Substitutions in an antibody Fv designed against a Roadblock/LAMTOR2 domain

The target is a Roadblock/LAMTOR2 domain-containing protein from Chlorobiales: MRNFSEVISLFRGLPSVEGVLLIDSDGLTLVSSFSDKDAHIALSPTFHLLLDGMFKTLETIGESANQVCIVQDARVIFAIPVYDLILVVYSQKQYLAELQAKLHDTAAILQAIAKPNFQTT

The starting binder pairs heavy-chain (HC) and light-chain (LC) variable domains: VH: EVQLVESGGDLVKPGGSLKLSCAASGFTFDNARESWVRQTPDKRLEWVATIRIDEDRIYYPDTVKGRFTISRDNAKNTLYLQMSSLKSEDTAMYYCTRTEYNQRIFSSNFRYWGQGTSVTVSS VL: NIMMTQSPSSLAVSAGEKVTMNCKSSQSLYSYFMKRRKLAWYQQKPGQSPKLLIYWASKRYSGVPDRFTGSGSGTDFTLTISSVQTEDLAVYYCHQKSAFHPSTFGGGTKLEIK

Modelled complex:
Amino acid sequence: MRNFSEVISLFRGLPSVEGVLLIDSDGLTLVSSFSDKDAHIALSPTFHLLLDGMFKTLETIGESANQVCIVQDARVIFAIPVYDLILVVYSQKQYLAELQAKLHDTAAILQAIAKPNFQTT
Amino acid sequence: EVQLVESGGDLVKPGGSLKLSCAASGFTFDNARESWVRQTPDKRLEWVATIRIDEDRIYYPDTVKGRFTISRDNAKNTLYLQMSSLKSEDTAMYYCTRTEYNQRIFSSNFRYWGQGTSVTVSS
Amino acid sequence: NIMMTQSPSSLAVSAGEKVTMNCKSSQSLYSYFMKRRKLAWYQQKPGQSPKLLIYWASKRYSGVPDRFTGSGSGTDFTLTISSVQTEDLAVYYCHQKSAFHPSTFGGGTKLEIK
């Protein structure tokens, strides 16, 4: 993968995946597999602050985390930080272990893109 | 090569209007944020406006809200700042800035800066 | 709004000396989710526009010499130049871009050589 627009293609082989978003720290979408961006909680201007508050609370009690998973009746929503970006994945609840492994690998790929090239402009 | 070139700065009287332009080259507009940042005579830097055209999201600080309008012409790859009801405290060098254009890396920092255009508001 | 306070407002040093300048924010710039401090340093040489030096408090932008080092906590930040060169004559600004706050700059630190 050579650019952020290709992030969606990494999930093409997982039919349980309902959507993929890559958003910045201000909630601005860089990549989306959805046609209706405003309908999703991840596009809320305060979503970043919510995620930050969860992690701050964990650190206060001596705990840690590297992602958020919101579990609903039929779906899950993952949010994973990658430098200044948030990878958000909407998925059916089925086969969560496969999805988590894929998310880990995708985050590592995104980190490699953001880190090794430095700003070339 | 990436370039930003501002123009349209002038001497105007209080209450007047002025439209600044920033011609961009070596970019696409589809994921960038473009901003205006001004530098007052005492050398302080102040963010003035930000636009991302593809999501129609526009931001202003309270100091200029209602008086300044940021806009883009994507066909000309040009950013604008329409200023009205100008005050003496709007006197500054106005820079246009842009975030990263490389589709592999995005950063919210002001990476690219033009050379600036000077606005003086005095009676 | 997040206020950014820089000190000193100016300083003068001889070439080769070590320089440290400070920036303080009125609120923490640490993102617990991103594990990053959302602070940048800009350099503005006489007659030029500002240039990005440091982002995430400590990461050098491409092409920035190793003599520039950024560090800090959630509210207290430093820029250090380990051996000042004559071309480092500039005003240095700290800057915050935290989610959902207006972007703000410090007042600047003017570095003079000699």

Binder residues carry an HC or LC prefix and target residues carry none. Numbering is sequential along each chain. The site comprises an acidic stretch at D24 to D26 with L28 nearby, a helix presenting D52, F55, K56 and E59, and a largely nonpolar segment from I80 to I86 that includes the acidic D84. All structures and binding changes are computed predictions, not measurements. Each step is compared with the baseline, the best design up to that point.

Step 1 is HC Y101->R/LC Y32->E. HC Y101 has no stable contact, while LC Y32 in CDR-L1 lies against D52, F55, K56 and E59. Compared with the baseline, the pair produces much looser predicted binding. No reliable pose emerges; a carboxylate near D52 and E59 may be repelled.

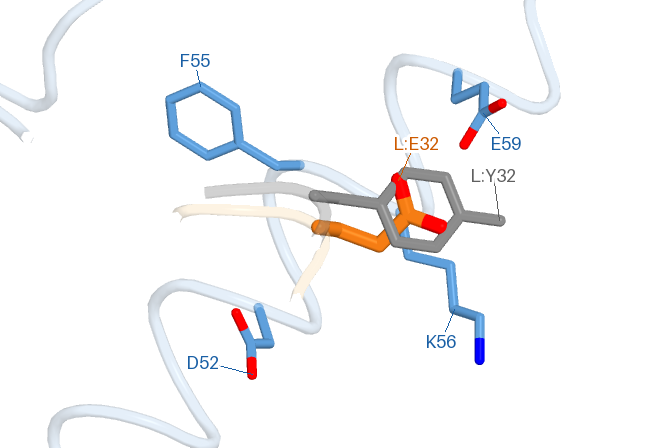
LC Y32->E, with the old side chain in gray, the new in orange, and target residues D52, F55, K56 and E59 in blue. Only one of the repeated predictions is pictured each time, with dashes for its possible hydrogen bonds; the text counts only contacts that most of the models share.

Step 2 is HC R52->L/HC S107->G/LC Y32->A. HC R52 in CDR-H2 touches L28 and hydrogen-bonds to the T29 backbone, HC S107 has no regular partner, and LC Y32 covers the helix. Binding is expected to decrease. The binder cannot be placed with confidence, plausibly because both a hydrogen-bond donor and an aromatic surface are removed.

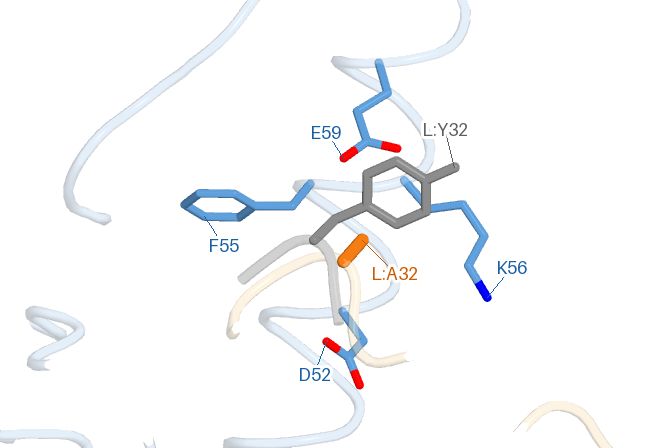
LC Y32->A beside target D52, F55, K56 and E59.

Step 3 is HC R57->Q/HC F106->W. The arginine grazes L28, and the CDR-H3 phenylalanine contacts F4, D24, L30 and L85. The prediction is essentially unchanged, so the baseline stays. HC Q57 rests on L28, while HC W106 keeps F4 and L85 but exchanges D24 and L30 for Y83, D84 and A114. Gains and losses may cancel.

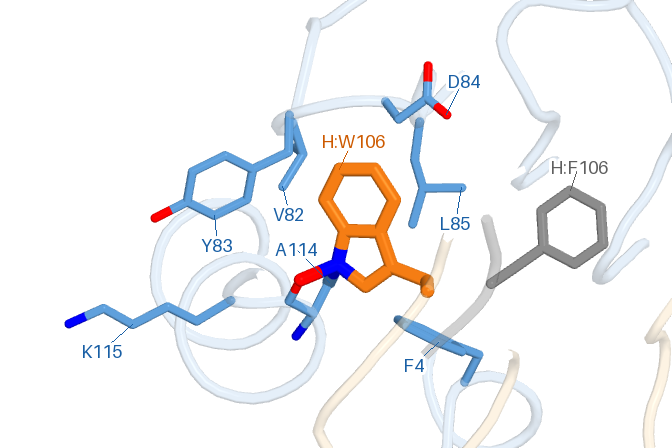
HC F106->W among target F4, Y83, D84, L85 and A114.

Step 4 is HC Y112->M/LC Y32->W/LC R36->K. HC Y112 makes no lasting contact, LC Y32 lies on the helix, and LC R36 brushes Y83. In the model, the set appears to compromise binding. LC W32 retains all of the tyrosine's partners, and elsewhere HC I105 leaves N117 as HC Y101 gains D24. These contacts do not explain the loss.

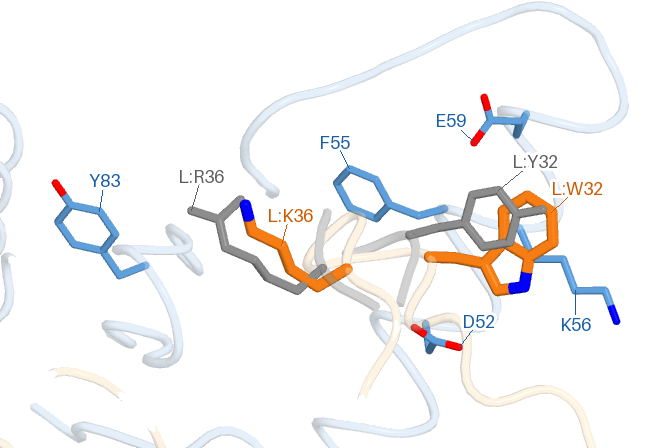
LC Y32->W/LC R36->K with target D52, F55, K56, E59 and Y83.

Step 5 is HC S108->G/LC M34->F/LC S103->Y. HC S108 skims D84, LC M34 in CDR-L1 contacts P81, D84, L85 and I86, and LC S103 in CDR-L3 has no stable partner. The set produces tighter predicted binding and becomes the baseline. In a shifted pose, LC F34 adds S25 and Y83, LC Y103 hydrogen-bonds to D26, and HC Y101 to D24. A rigid ring probably covers the nonpolar segment more fully, and tyrosine hydroxyls suit the aspartates, but the credit cannot be divided.

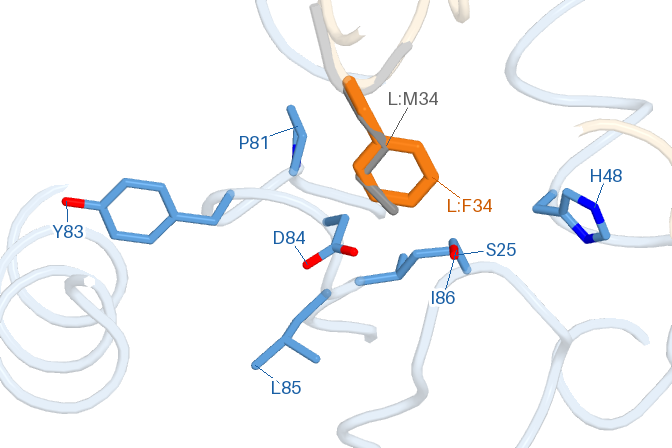
LC M34->F against target S25, P81, Y83, D84, L85 and I86.

Step 6 is HC Y101->F/HC Q103->E/LC F33->Y. HC Y101 bonds to D24 and touches L28 and L30, and HC Q103 contacts N3. LC F33 sits among L51, D52, F55, I80, P81 and I86. Binding is expected to fall sharply. The pose moves, HC F101 trades its contacts for F4, and HC E103 only grazes the target. LC Y33 bonds to H48 but loses I80 and a backbone hydrogen bond to D52. Removing a hydroxyl from beside an aspartate and adding one to a nonpolar pocket could both be costly.

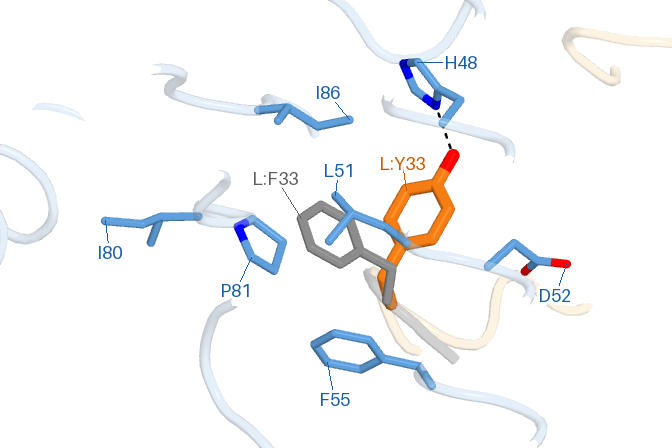
LC F33->Y with target H48, L51, D52, F55, I80, P81 and I86.

Step 7 is LC Y32->N/LC Y103->W, replacing the tyrosine on the helix and the one bonded to D26. The computed result is a large regression. The binder shifts, with LC N32 adding a hydrogen bond to D52 but losing E59, and LC W103 resting on D26 and L28 without the D26 bond. The new polar contact apparently cannot replace what the tyrosines supply.

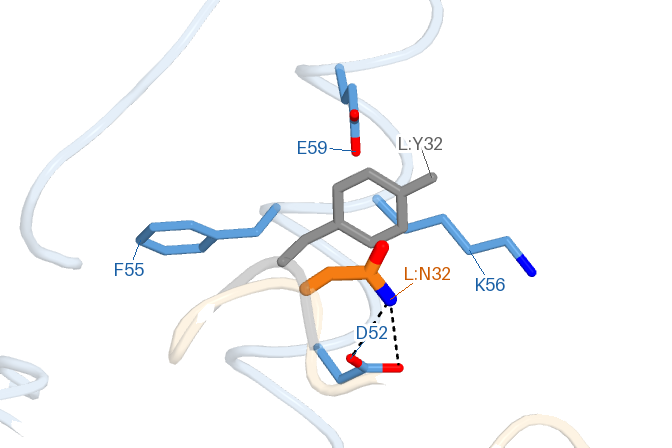
LC Y32->N beside target D52, F55, K56 and E59.

Step 8 is LC F34->Y/LC Y103->W. LC F34 covers S25, P81 and Y83 to I86, and LC Y103 bonds to D26. The pair appears to weaken modelled binding. In an altered pose, LC Y34 gives up P81 and Y83 for H48, and the D26 bond again disappears. That shared loss may contribute to both this result and the previous one.

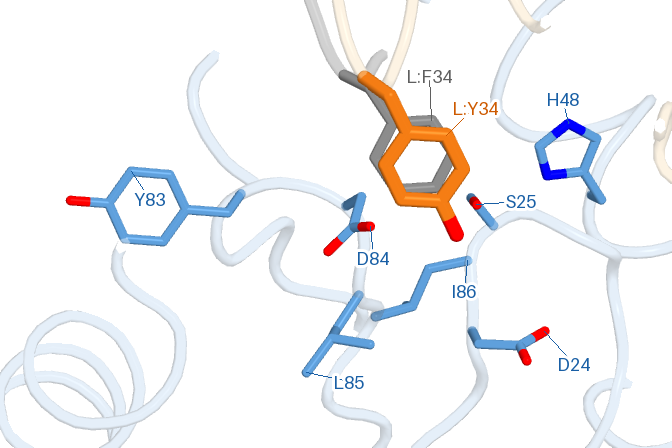
LC F34->Y near target S25, H48, Y83, D84, L85 and I86.

Step 9 is LC Y32->D/LC W56->Y/LC S98->N. Besides the tyrosine on the helix, it changes a CDR-L2 tryptophan that contacts Y83, D84 and P116, and a serine that brushes H48 and L49. Predicted binding is far looser. No dependable pose results, and charge repulsion at the helix is again plausible.

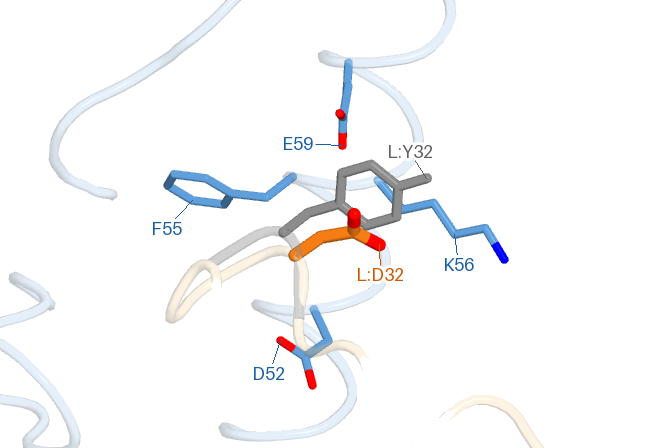
LC Y32->D with target D52, F55, K56 and E59.

Step 10 is LC F33->W/LC W56->S/LC Y61->A. LC F33 occupies the nonpolar pocket, LC W56 lies on Y83 and hydrogen-bonds to D84, and LC Y61 has no consistent contact. Binding is expected to decrease greatly. The pose changes, LC W33 loses I80 and the backbone bond to D52, and LC S56 holds no contact. The indole may be too bulky for the pocket and the serine too short to reach the target.

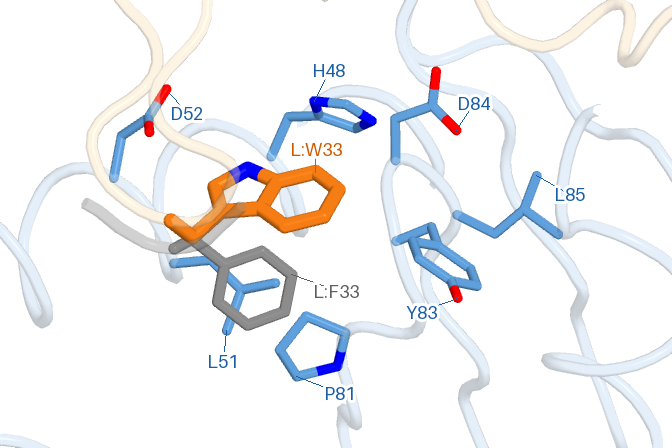
LC F33->W among target H48, L51, D52, P81, D84 and L85.

Step 11 is HC R104->W/LC F33->Y/LC F100->L. HC R104 lightly touches residues near both target termini, LC F33 fills the pocket, and LC F100 rests on P45. The prediction is a large regression. There is no trustworthy pose to interpret, though the outcome agrees with step 6 in suggesting that the pocket disfavors a hydroxyl.

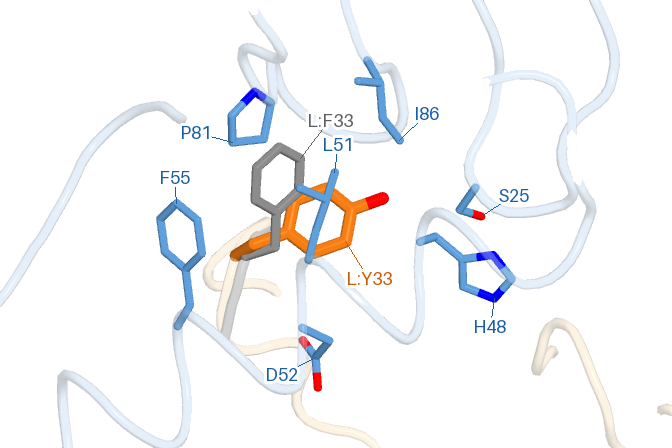
LC F33->Y near target H48, L51, D52, F55, P81 and I86.

Step 12 is HC R33->K/HC Q103->R/LC Y32->E. HC R33 in CDR-H1 forms a salt bridge with D26, HC Q103 touches N3, and LC Y32 spans the helix. The set appears to compromise predicted binding severely. Placement is uncertain, as with the other variants that put an acid at LC 32.

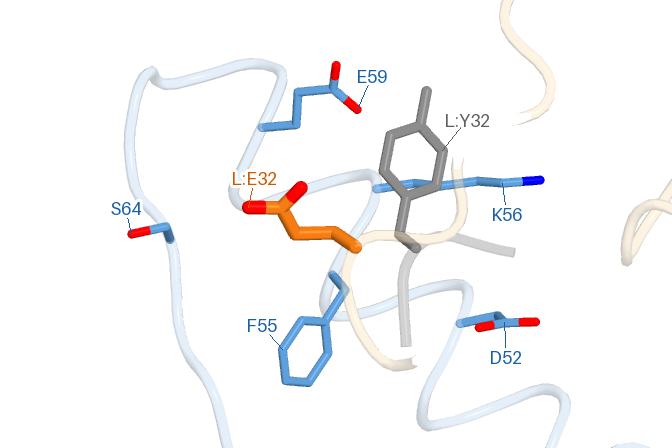
LC Y32->E with target D52, F55, K56, E59 and S64.

Step 13 is HC Q103->E/LC K97->R. The glutamine contacts N3, and the CDR-L3 lysine forms a salt bridge with D26. The pair produces tighter predicted binding and joins the baseline. HC E103 only brushes N3, I113 and A114, while LC R97 pairs with D84. With HC R33 bridging D24 and D26, positive charge now meets all three aspartates. This may account for the gain, although neither substitution is tested alone.

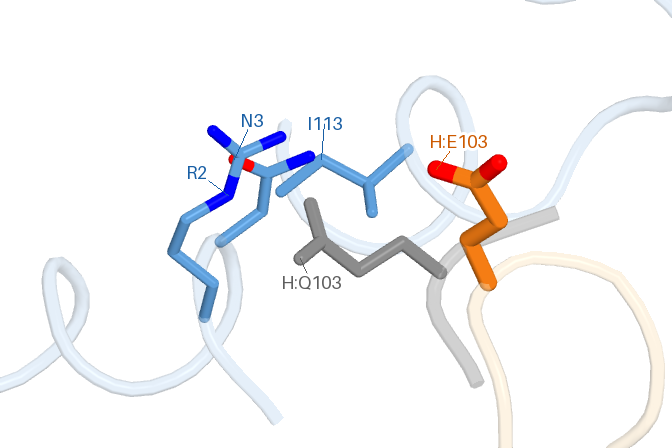
HC Q103->E beside target R2, N3 and I113.

Step 14 is HC R57->F/HC N102->T/HC G108->S, at residues that graze P45, F4 and D84, respectively. Binding is expected to decrease. HC F57 settles on P45, HC T102 stays marginal, and HC S108 bonds to D84, but the pose shifts and HC Y101 loses D24. That loss may outweigh the additions.

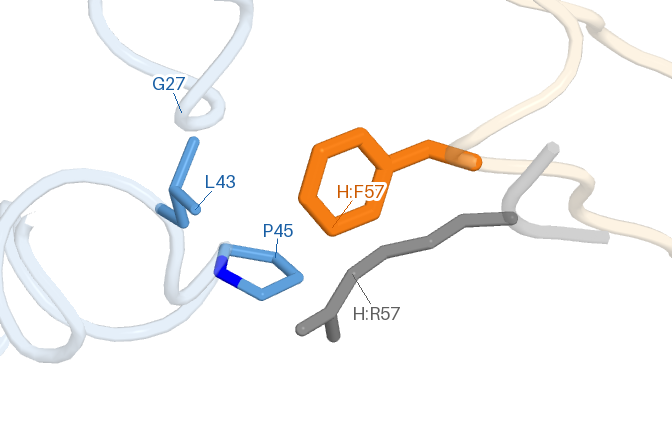
HC R57->F near target G27, L43 and P45.

Step 15 is HC R33->V/HC R57->F/HC F106->Y. HC R33 pairs with D24 and D26, HC R57 skims P45, and HC F106 contacts F4, Y83, L85 and A114. The computed outcome is a large regression. In a rearranged complex, HC V33 and HC F57 both touch L28, and HC Y106 has no stable partner. Losing the salt bridges together with an aromatic anchor is the likely cause.

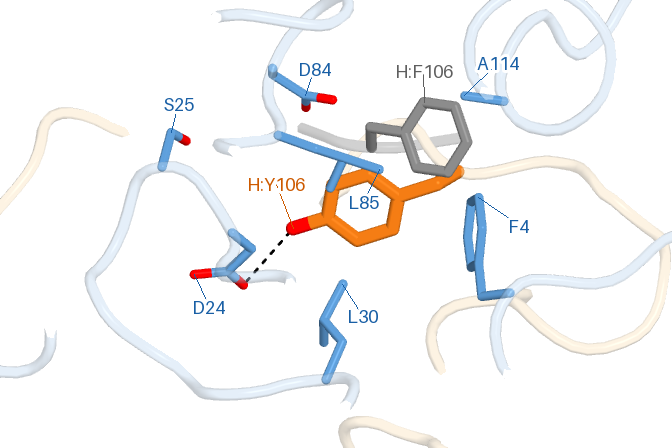
HC F106->Y with target F4, D24, L30, L85 and A114.

Step 16 is HC I105->Y/HC G108->S, both in CDR-H3. The isoleucine lacks a persistent contact and the glycine just reaches D84. The pair appears to reduce modelled binding. HC Y105 gains P116 and N117, and HC S108 stays peripheral. HC R52 swaps its backbone bonds at D26 and G27 for one at T29, and HC Y101 loses its D24 bond, so the added packing may not repay the disturbance at the acidic stretch.

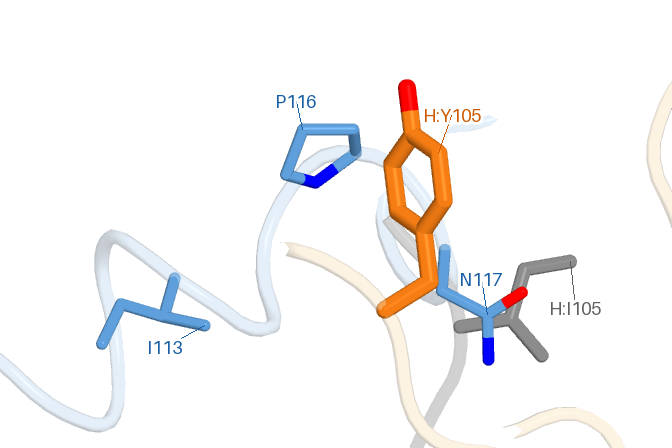
HC I105->Y near target I113, P116 and N117, with the old binder superposed on the new pose.

Step 17 is HC R33->I/HC R57->F/HC G108->S, changing the partner of D24 and D26 and the light contacts with P45 and D84. Predicted binding is looser. The binder repositions, with HC I33 on L28, HC F57 along T29 to V31 and K37, and HC S108 bonded to D24. Nonpolar contact again seems a poor exchange for the salt bridges.

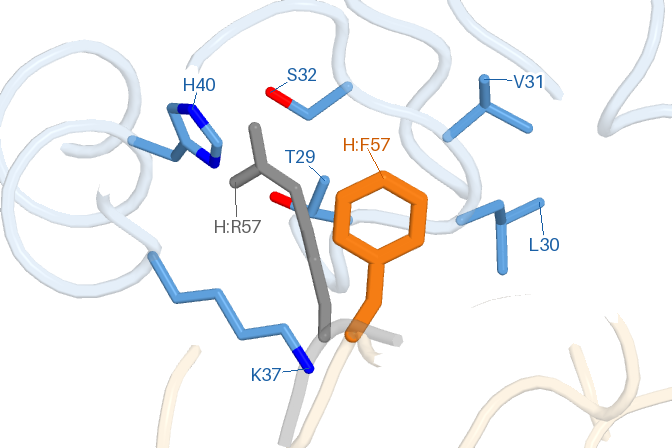
HC R57->F near target T29, L30, V31 and K37, with the old binder superposed on the new pose.

The best design is that of step 13, carrying HC Q103->E/HC S108->G/LC M34->F/LC K97->R/LC S103->Y. It is predicted to bind far better than the start, with moderate confidence in the interface. Its sequence is: VH: EVQLVESGGDLVKPGGSLKLSCAASGFTFDNARESWVRQTPDKRLEWVATIRIDEDRIYYPDTVKGRFTISRDNAKNTLYLQMSSLKSEDTAMYYCTRTEYNERIFSGNFRYWGQGTSVTVSS VL: NIMMTQSPSSLAVSAGEKVTMNCKSSQSLYSYFFKRRKLAWYQQKPGQSPKLLIYWASKRYSGVPDRFTGSGSGTDFTLTISSVQTEDLAVYYCHQRSAFHPYTFGGGTKLEIK

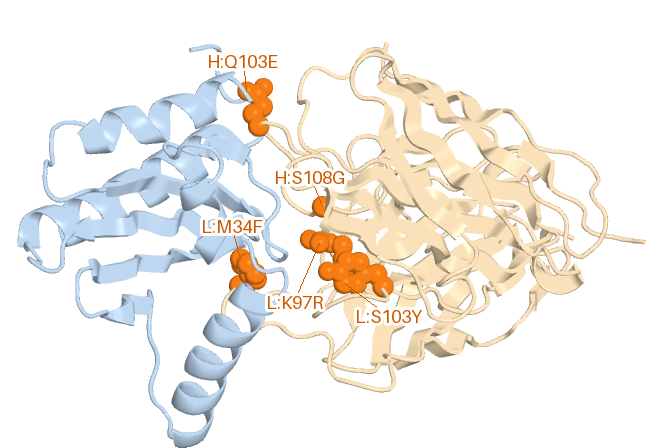
The final complex, with the target in pale blue, the binder in pale orange and side chains that differ from the start as orange spheres.

Because substitutions always come in groups, preferences at single positions are inferred. The predictions favor an aromatic CDR-L1, with tyrosine at LC 32 along the helix and phenylalanines at LC 33 and LC 34 against the nonpolar surface around P81 and I86. LC W56 and HC F106 extend this packing, and tryptophan seems tolerated at HC 106. For D24, D26 and D84, the predictions favor arginines at HC 33 and LC 97 and tyrosine hydroxyls at HC 101 and LC 103. Glycine is preferred at HC 108, since every variant restoring serine fares worse. They disfavor replacing LC Y32, especially with an acid, enlarging LC F33, adding a hydroxyl to any of these three phenylalanines, and trading salt bridges or hydrogen bonds to the aspartates for peripheral packing.